# Side-chain swaps in a minibinder against a Methanocorpusculum protease

A tyrosine reached by two binder helices marks this site on the beta-barrel assembly-enhancing protease of Methanocorpusculum. All structures and binding changes described here are computed predictions, not observations.

Target sequence, possibly a single domain: MNNDKDLFRQGLVLFAARDFSGAAGYFTDALRENSENVNYYYYRGVCYQETGAANEAISDYTKALSRRPAAYPIRYNRADLFLQSGDLEKAREDFEEILRAAGKEDPHWSALAYLGRGLIRLEEGEVEGAIIDLTTAEDLARLDGDKLLLARIGDELERSGF

Starting 88-residue minibinder: SLKEIIEKIRLALVIEVWLQGLPLSIRKGKSIVDQVAQVVEEQFDITDEKERKEVKELVIREFIEFVKKSNPKLAEQLKEYLKEVENE

Modelled complex:
């Protein structure tokens, strides 16, 4: 039995119990034993995000994405952190990559990415483009049946006067 | 062992369901299946495509049990998805 895999399992146990600091410690130990594992970076990145360590989370997501570039959940998490930190260009790049890769074939991830880009466009004063993105996100969220996302997008449209 | 695989599946399911958030759609469900299967494949060094298919089927079966009380509609959709995967 590999030591890193057992450390990862122990980290997952703590993660499931919402002990993100403890889980991150086990994932760090797992990474010392195996520094190439995508999932050890991914789950530690989530732990860092949940504990407010945004720069550390971004670094871990970046490591994970270097090996799994099409992992939409990881890319979305990194984009969201860039957006929260005000790094709008990097957030936009990640959202646009999701859109290029997912397209209409994956309405869930496309809806989230359109929402993200729409919010960036609002921040930049690109109101017409923002409304197009937000209404596209709304259509995709409706297609996906995601009523909570629909409500969130509707709130953003209302806040914008549309 | 099979017991160890099932335990890893169940643990990863708890985590991935939490990460995706409610409500769970079948598309979120398929994404969860893919991520959990990928974790299991890595942890047990499963590289054979036939074995990967078997892991995916097992993940779907465990997911059905995981949600069948709380989200019976998703459980039904996952049963249909399992049939699709079995017939590939």
């Amino acid at each position: 039995m590999n030591n890193d895999k057992d450390l990862f399992r122990q980290g997952l146990v703590l993660f499931a119990a919402r002990d993100f600091s403890g889980a991150a410690g086990y994932f760090t130990d797992a990474l010392r034993e195996n520094s190439e594992n995508v999932n050890y970076y991914y789950y530690r990145g989530v732990c860092y995000q949940e504990t407010g360590a945004a720069n550390e989370a971004i670094s871990d997501y970046t490591k994970a994405l270097s090996r799994r570039p099409a992992a939409y959940p990881i890319r979305y998490n990194r984009a969201d952190l860039f957006l929260q930190s005000g790094d709008l260009e990097k957030a936009r790049e990640d959202f646009e990559e999701i859109l290029r890769a997912a397209g209409k074939e994956d309405p869930h991830w496309s809806a989230l990415a359109y929402l993200g880009r729409g919010l960036i466009r609002l921040e930049e004063g690109e109101v017409e483009g923002a409304i197009i993105d937000l209404t596209t996100a709304e259509d995709l969220a409706r297609l996906d049946g995601d009523k909570l996302l629909l409500a969130r997008i509707g709130d953003e449209l209302e806040r914008s006067g549309f | 062992s099979l017991k160890e695989i099932i335990e890893k599946i169940r643990l990863a399911l708890v985590i991935e369901v939490w990460l995706q958030g409610l409500p769970l759609s079948i598309r979120k469900g398929k994404s969860i299946v893919d991520q959990v299967a990928q974790v299991v494949e890595e942890q047990f060094d499963i590289t054979d495509e036939k074995e990967r298919k078997e892991v995916k089927e097992l993940v779907i079966r465990e997911f059905i049990e995981f949600v069948k009380k709380s989200n019976p509609k998703l459980a039904e959709q996952l049963k249909e998805y399992l049939k699709e995967v079995e017939n590939e």

Each trial alters the template, meaning the best design so far, and is compared with it.

## Trial 1: I15S and L22N

Predicted affinity decreases following I15S and L22N. In the template, I15 on helix 1 rests against target L12, F15, A16 and Y43, while loop residue L22 grazes target L148. The variant cannot be placed reliably. Lost hydrophobic packing is a plausible cause, but neither swap is tested alone.

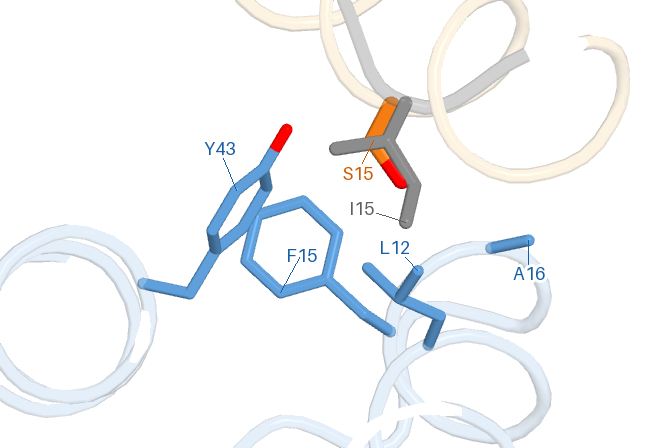
Binder I15S (old side chain gray, new orange) beside target L12, F15, A16 and Y43 (blue). Only one of the repeated predictions is pictured each time, with dashes for its possible hydrogen bonds; the text follows the consensus of the predictions, so the two can differ.

## Trial 2: E42L

E42L is modeled here, and it appears to impair binding severely. Binder E42, on helix 2, hydrogen-bonds to target N37 and N39. A leucine side chain cannot do so, which may explain why no dependable pose emerges.

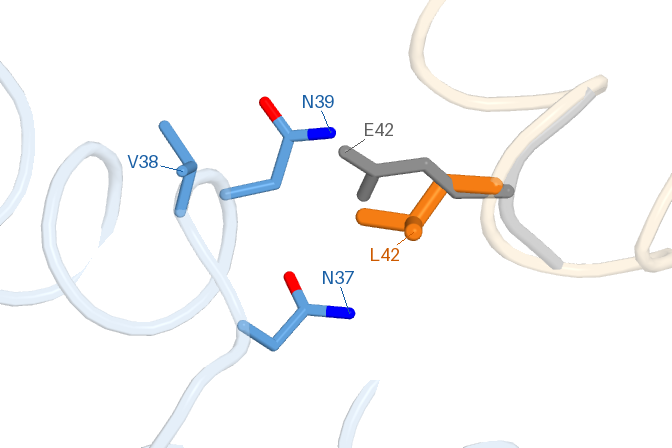
E42L, overlaid on the earlier pose, with target N37, V38 and N39.

## Trial 3: R27S

For predicted binding, R27S is highly beneficial. Both residues at this helix 2 position touch target P107, but serine hydrogen-bonds to the target backbone at H108 instead of E105. A short polar side chain probably fits better here. Although binder I15 loses contact with target Y43, and binder Q43 with target Y40, this variant becomes the template.

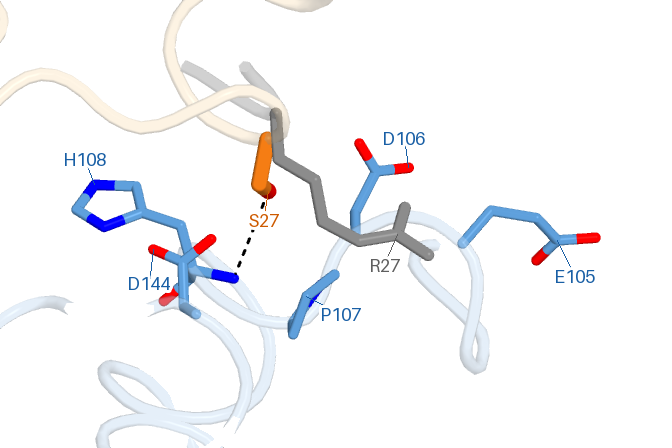
R27S with target E105 to H108 and D144.

## Trial 4: W18Y and P23K

The binder with W18Y and P23K is predicted to underperform the template badly. On helix 1, Y18 keeps target R18 and F20 and hydrogen-bonds to E50, but lacks tryptophan's contact with target F15. In the loop, K23 retains target L148 but not D146. Either loss could contribute.

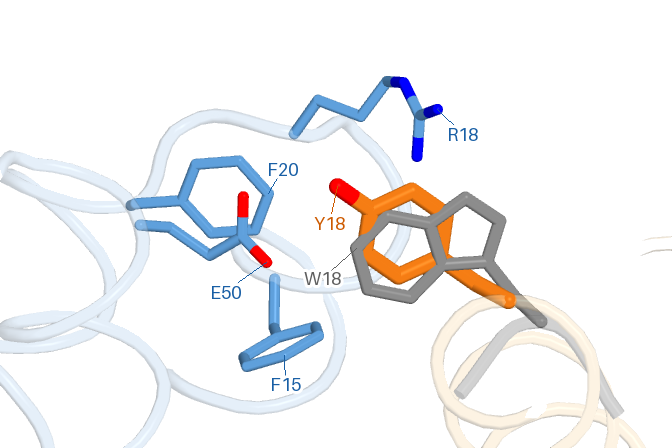
W18Y with target F15, R18, F20 and E50.

## Trial 5: S27M

By the model's reckoning, the S27M variant is a much weaker binder than the template. Methionine still meets target P107 but gives up the bond to the H108 backbone, suggesting that nonpolar bulk is a poor substitute for serine's hydroxyl.

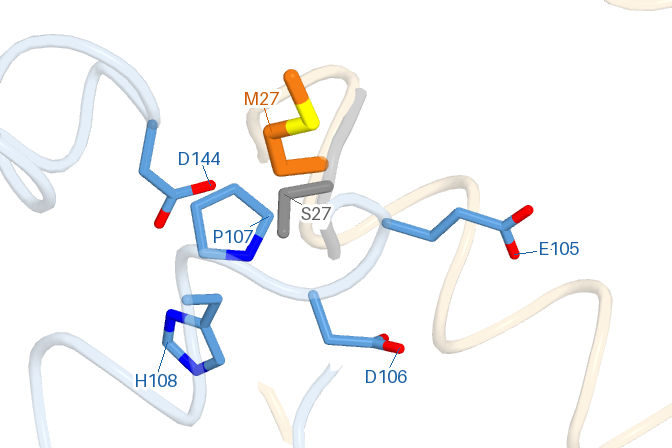
S27M with target E105 to H108 and D144.

## Trial 6: E16L and L19Y

With E16L and L19Y, the binder's predicted hold loosens sharply. On the template's helix 1, E16 hydrogen-bonds to target Y43 and L19 lies against target F15. The variant's placement is uncertain, so a lost bond and crowding by tyrosine both remain possible causes.

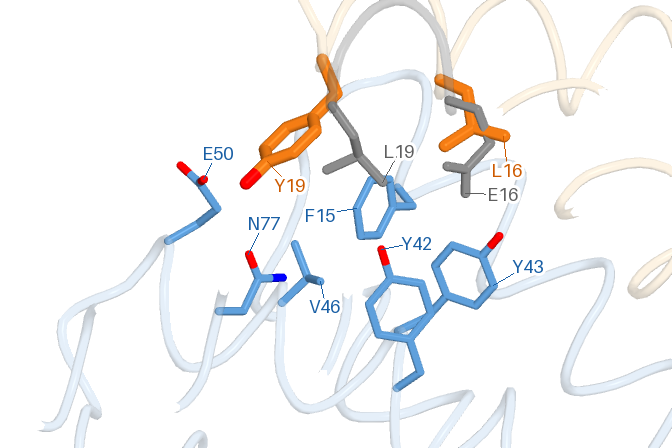
E16L and L19Y, overlaid on the earlier pose, near target F15, Y42, Y43 and V46.

## Trial 7: Q38A

Computed affinity is roughly maintained following Q38A. On helix 2, glutamine hydrogen-bonds to target N39 and R68, whereas alanine bonds only to N39, through a backbone contact. New packing of binder S27 on target H108 and binder S31 on target W109 may compensate. The template keeps Q38.

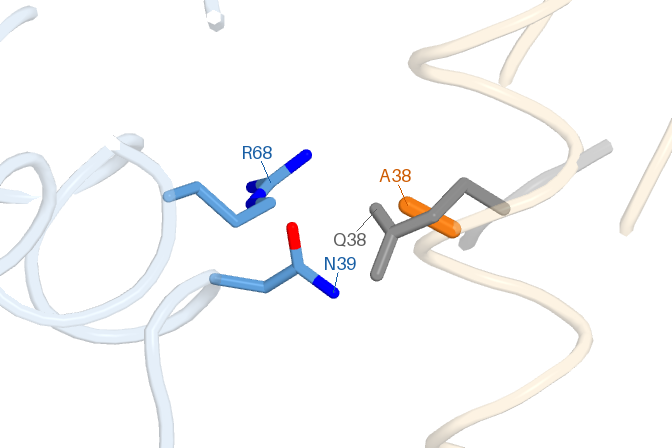
Q38A with target N39 and R68.

## Trial 8: E16I and K28Y

Modeled together, E16I and K28Y appear to impair binding greatly. Binder K28, on helix 2, leans on target H108 and forms a salt bridge with D146. The swaps remove both that charge and the carboxylate that bonds to target Y43. No trustworthy pose results, and their effects cannot be separated.

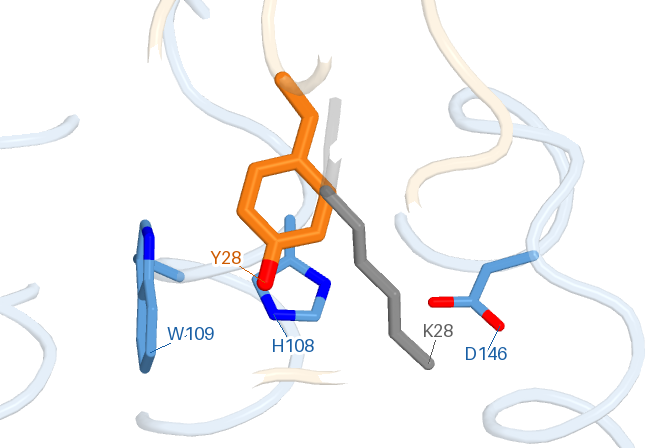
K28Y with target H108, W109 and D146.

## Trial 9: V39D

For predicted binding, V39D is strongly detrimental. Binder V39, on helix 2, sits against target Y43. The variant has no well-defined placement, plausibly because burying a charge beside an aromatic ring is costly.

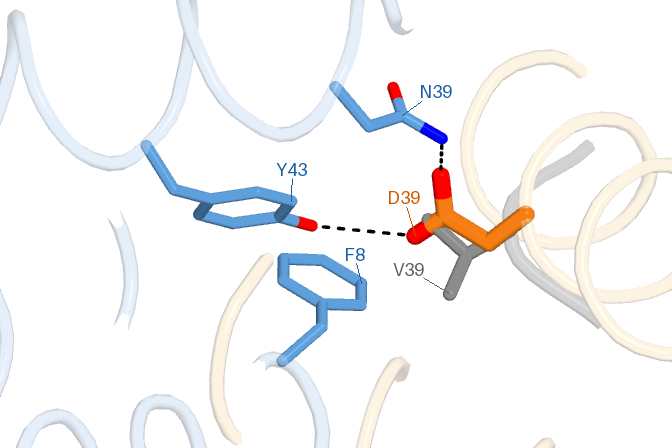
V39D with target F8, N39 and Y43.

## Trial 10: S27N

The binder with S27N is expected to underperform the template. Asparagine keeps target P107 and hydrogen-bonds to D144 instead of the H108 backbone. Polarity alone seems insufficient: like arginine and methionine, asparagine may be too large.

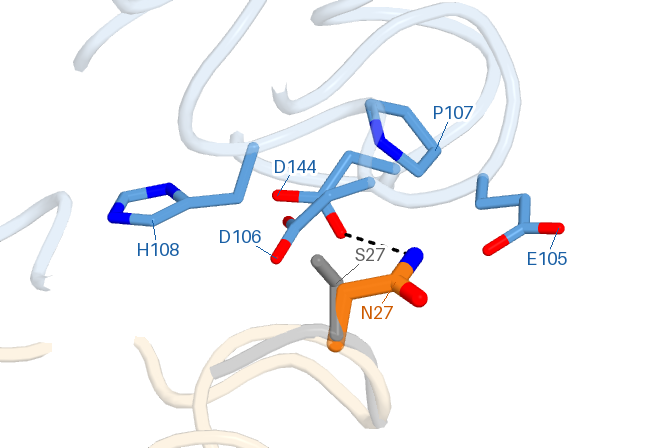
S27N with target E105 to H108 and D144.

## Trial 11: Q20Y and E42D

By the model's reckoning, the variant with Q20Y and E42D binds more strongly than the template. On helix 1, Y20 covers target H108 as well as the W109 that glutamine touches. Binder D42 hydrogen-bonds to target N37, replacing E42's bonds to N39 and K5 in this template. Broader aromatic packing, the shorter acid or both may help, and both swaps enter the template.

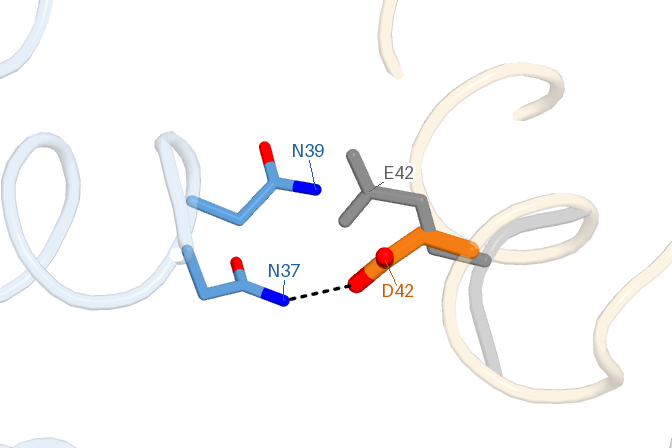
E42D with target N37 and N39.

## Trial 12: L11I and D42A

With L11I and D42A, the modeled hold loosens greatly, leaving no reliable pose. Isoleucine reshapes a helix 1 side chain that meets target L12, and alanine removes the group that bonds to target N37. The result echoes E42L, though L11I may share the blame.

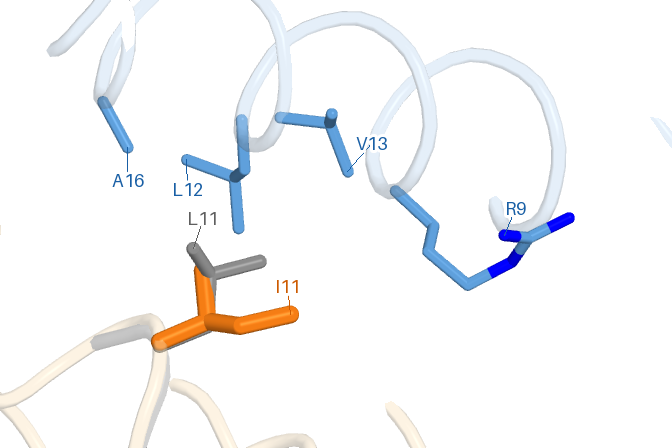
L11I with target R9, L12, V13 and A16.

## Trial 13: I15F

Predicted affinity stays about level following I15F. The new ring keeps target F15 and exchanges target L12 and A16 for Y42, Y43 and V46. Elsewhere, binder E7 gains a salt bridge to target R9, while binder S27 and S31 each lose a hydrogen bond. Gains and losses seem to cancel, and the template keeps I15.

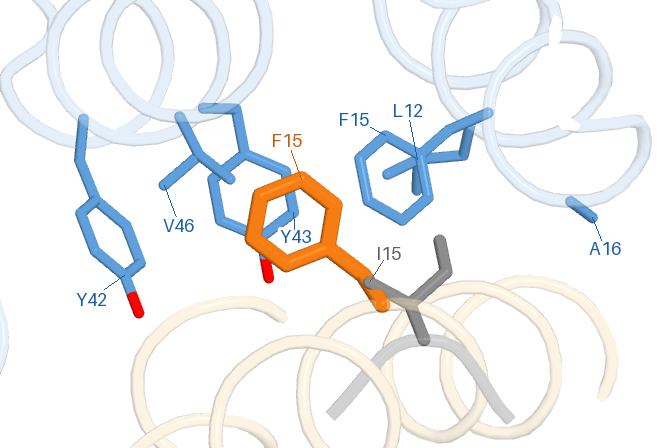
I15F with target L12, F15, A16, Y42, Y43 and V46.

## Trial 14: W18V

When modeled, W18V appears to impair binding. Tryptophan spans target F15, R18, F20 and E50, whereas valine only brushes R18. As with tyrosine earlier, the smaller side chain probably covers too little of this patch.

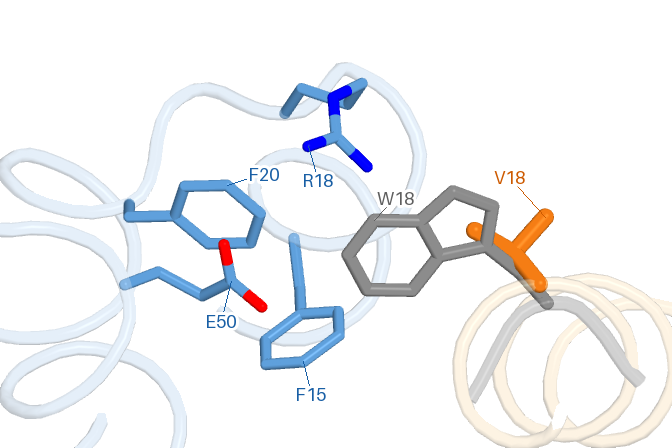
W18V with target F15, R18, F20 and E50.

## Trial 15: I15V and S27R

For computed binding, pairing I15V with S27R is detrimental. Valine touches target F15 and Y43 but loses L12 and A16. Arginine trades serine's bonds to target D106 and the H108 backbone for one to the L143 backbone. This fits the earlier preference for serine, although valine's share is unknown.

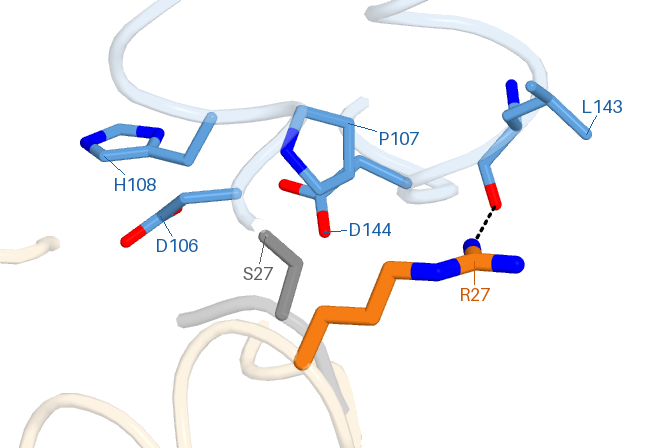
S27R with target D106, P107, H108, L143 and D144.

## Trial 16: L11V

The binder with L11V is predicted to underperform the template. Valine scarcely reaches target L12, and binder Q43 loses its hydrogen bond to target Y40. Leucine's extra length likely maintains the packing.

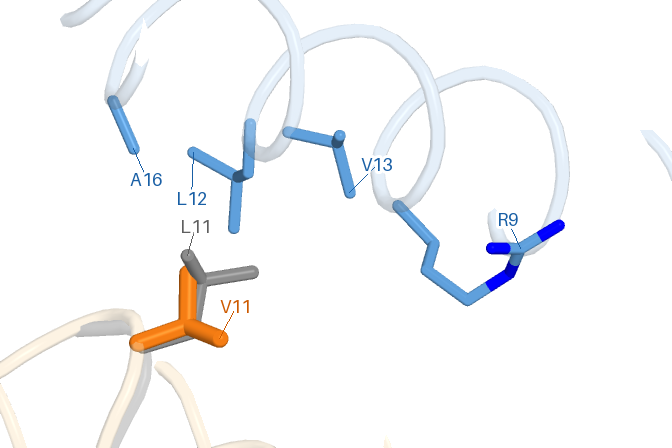
L11V with target R9, L12, V13 and A16.

## Trial 17: A12L

By the model's reckoning, the A12L variant is a stronger binder than the template. On helix 1, alanine makes no lasting contact, whereas leucine reaches target L12, probably filling spare hydrophobic space. Binder V39 gains target F8 and binder D42 bonds to target N39, while binder Q35 loses its bonds to target N39 and R68. The swap is kept.

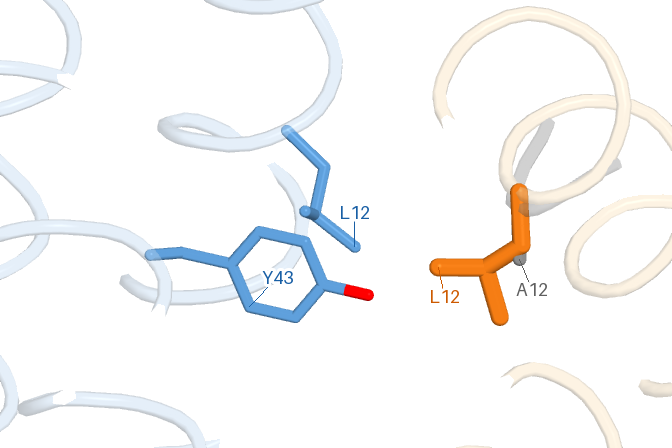
A12L with target L12 and Y43.

## A12L, Q20Y, R27S and E42D together

The best design carries these four swaps. It has a confidently modeled interface and is predicted to bind far better than the start.

Final sequence: SLKEIIEKIRLLLVIEVWLYGLPLSISKGKSIVDQVAQVVEDQFDITDEKERKEVKELVIREFIEFVKKSNPKLAEQLKEYLKEVENE

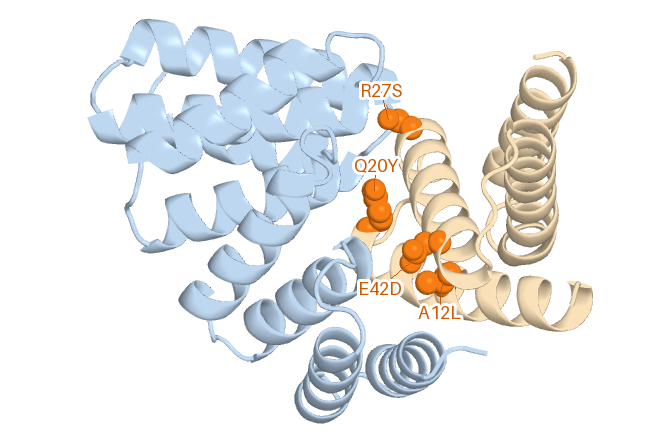
The final complex, with the target pale blue, the binder pale orange and the swapped side chains as orange spheres.

On binder helix 1, the predictions favor broad hydrophobic coverage of target L12, F15 and F20: leucines at 11 and 12, isoleucine or phenylalanine at 15, and tryptophan at 18. Binder E16, bonded to target Y43, and binder Y20, against target H108 and W109, are supported only by paired swaps.

On helix 2, they favor a small serine at 27 beside the target H108 backbone, nonpolar valine at 39 against target Y43, and an acid at 42 facing target N37 and N39. Lysine at 28 suits target D146, though it is never varied alone, and position 38 tolerates alanine. The predictions argue against bulk at 27, shorter side chains at 11 or 18, an acid at 39 and a nonpolar residue at 42.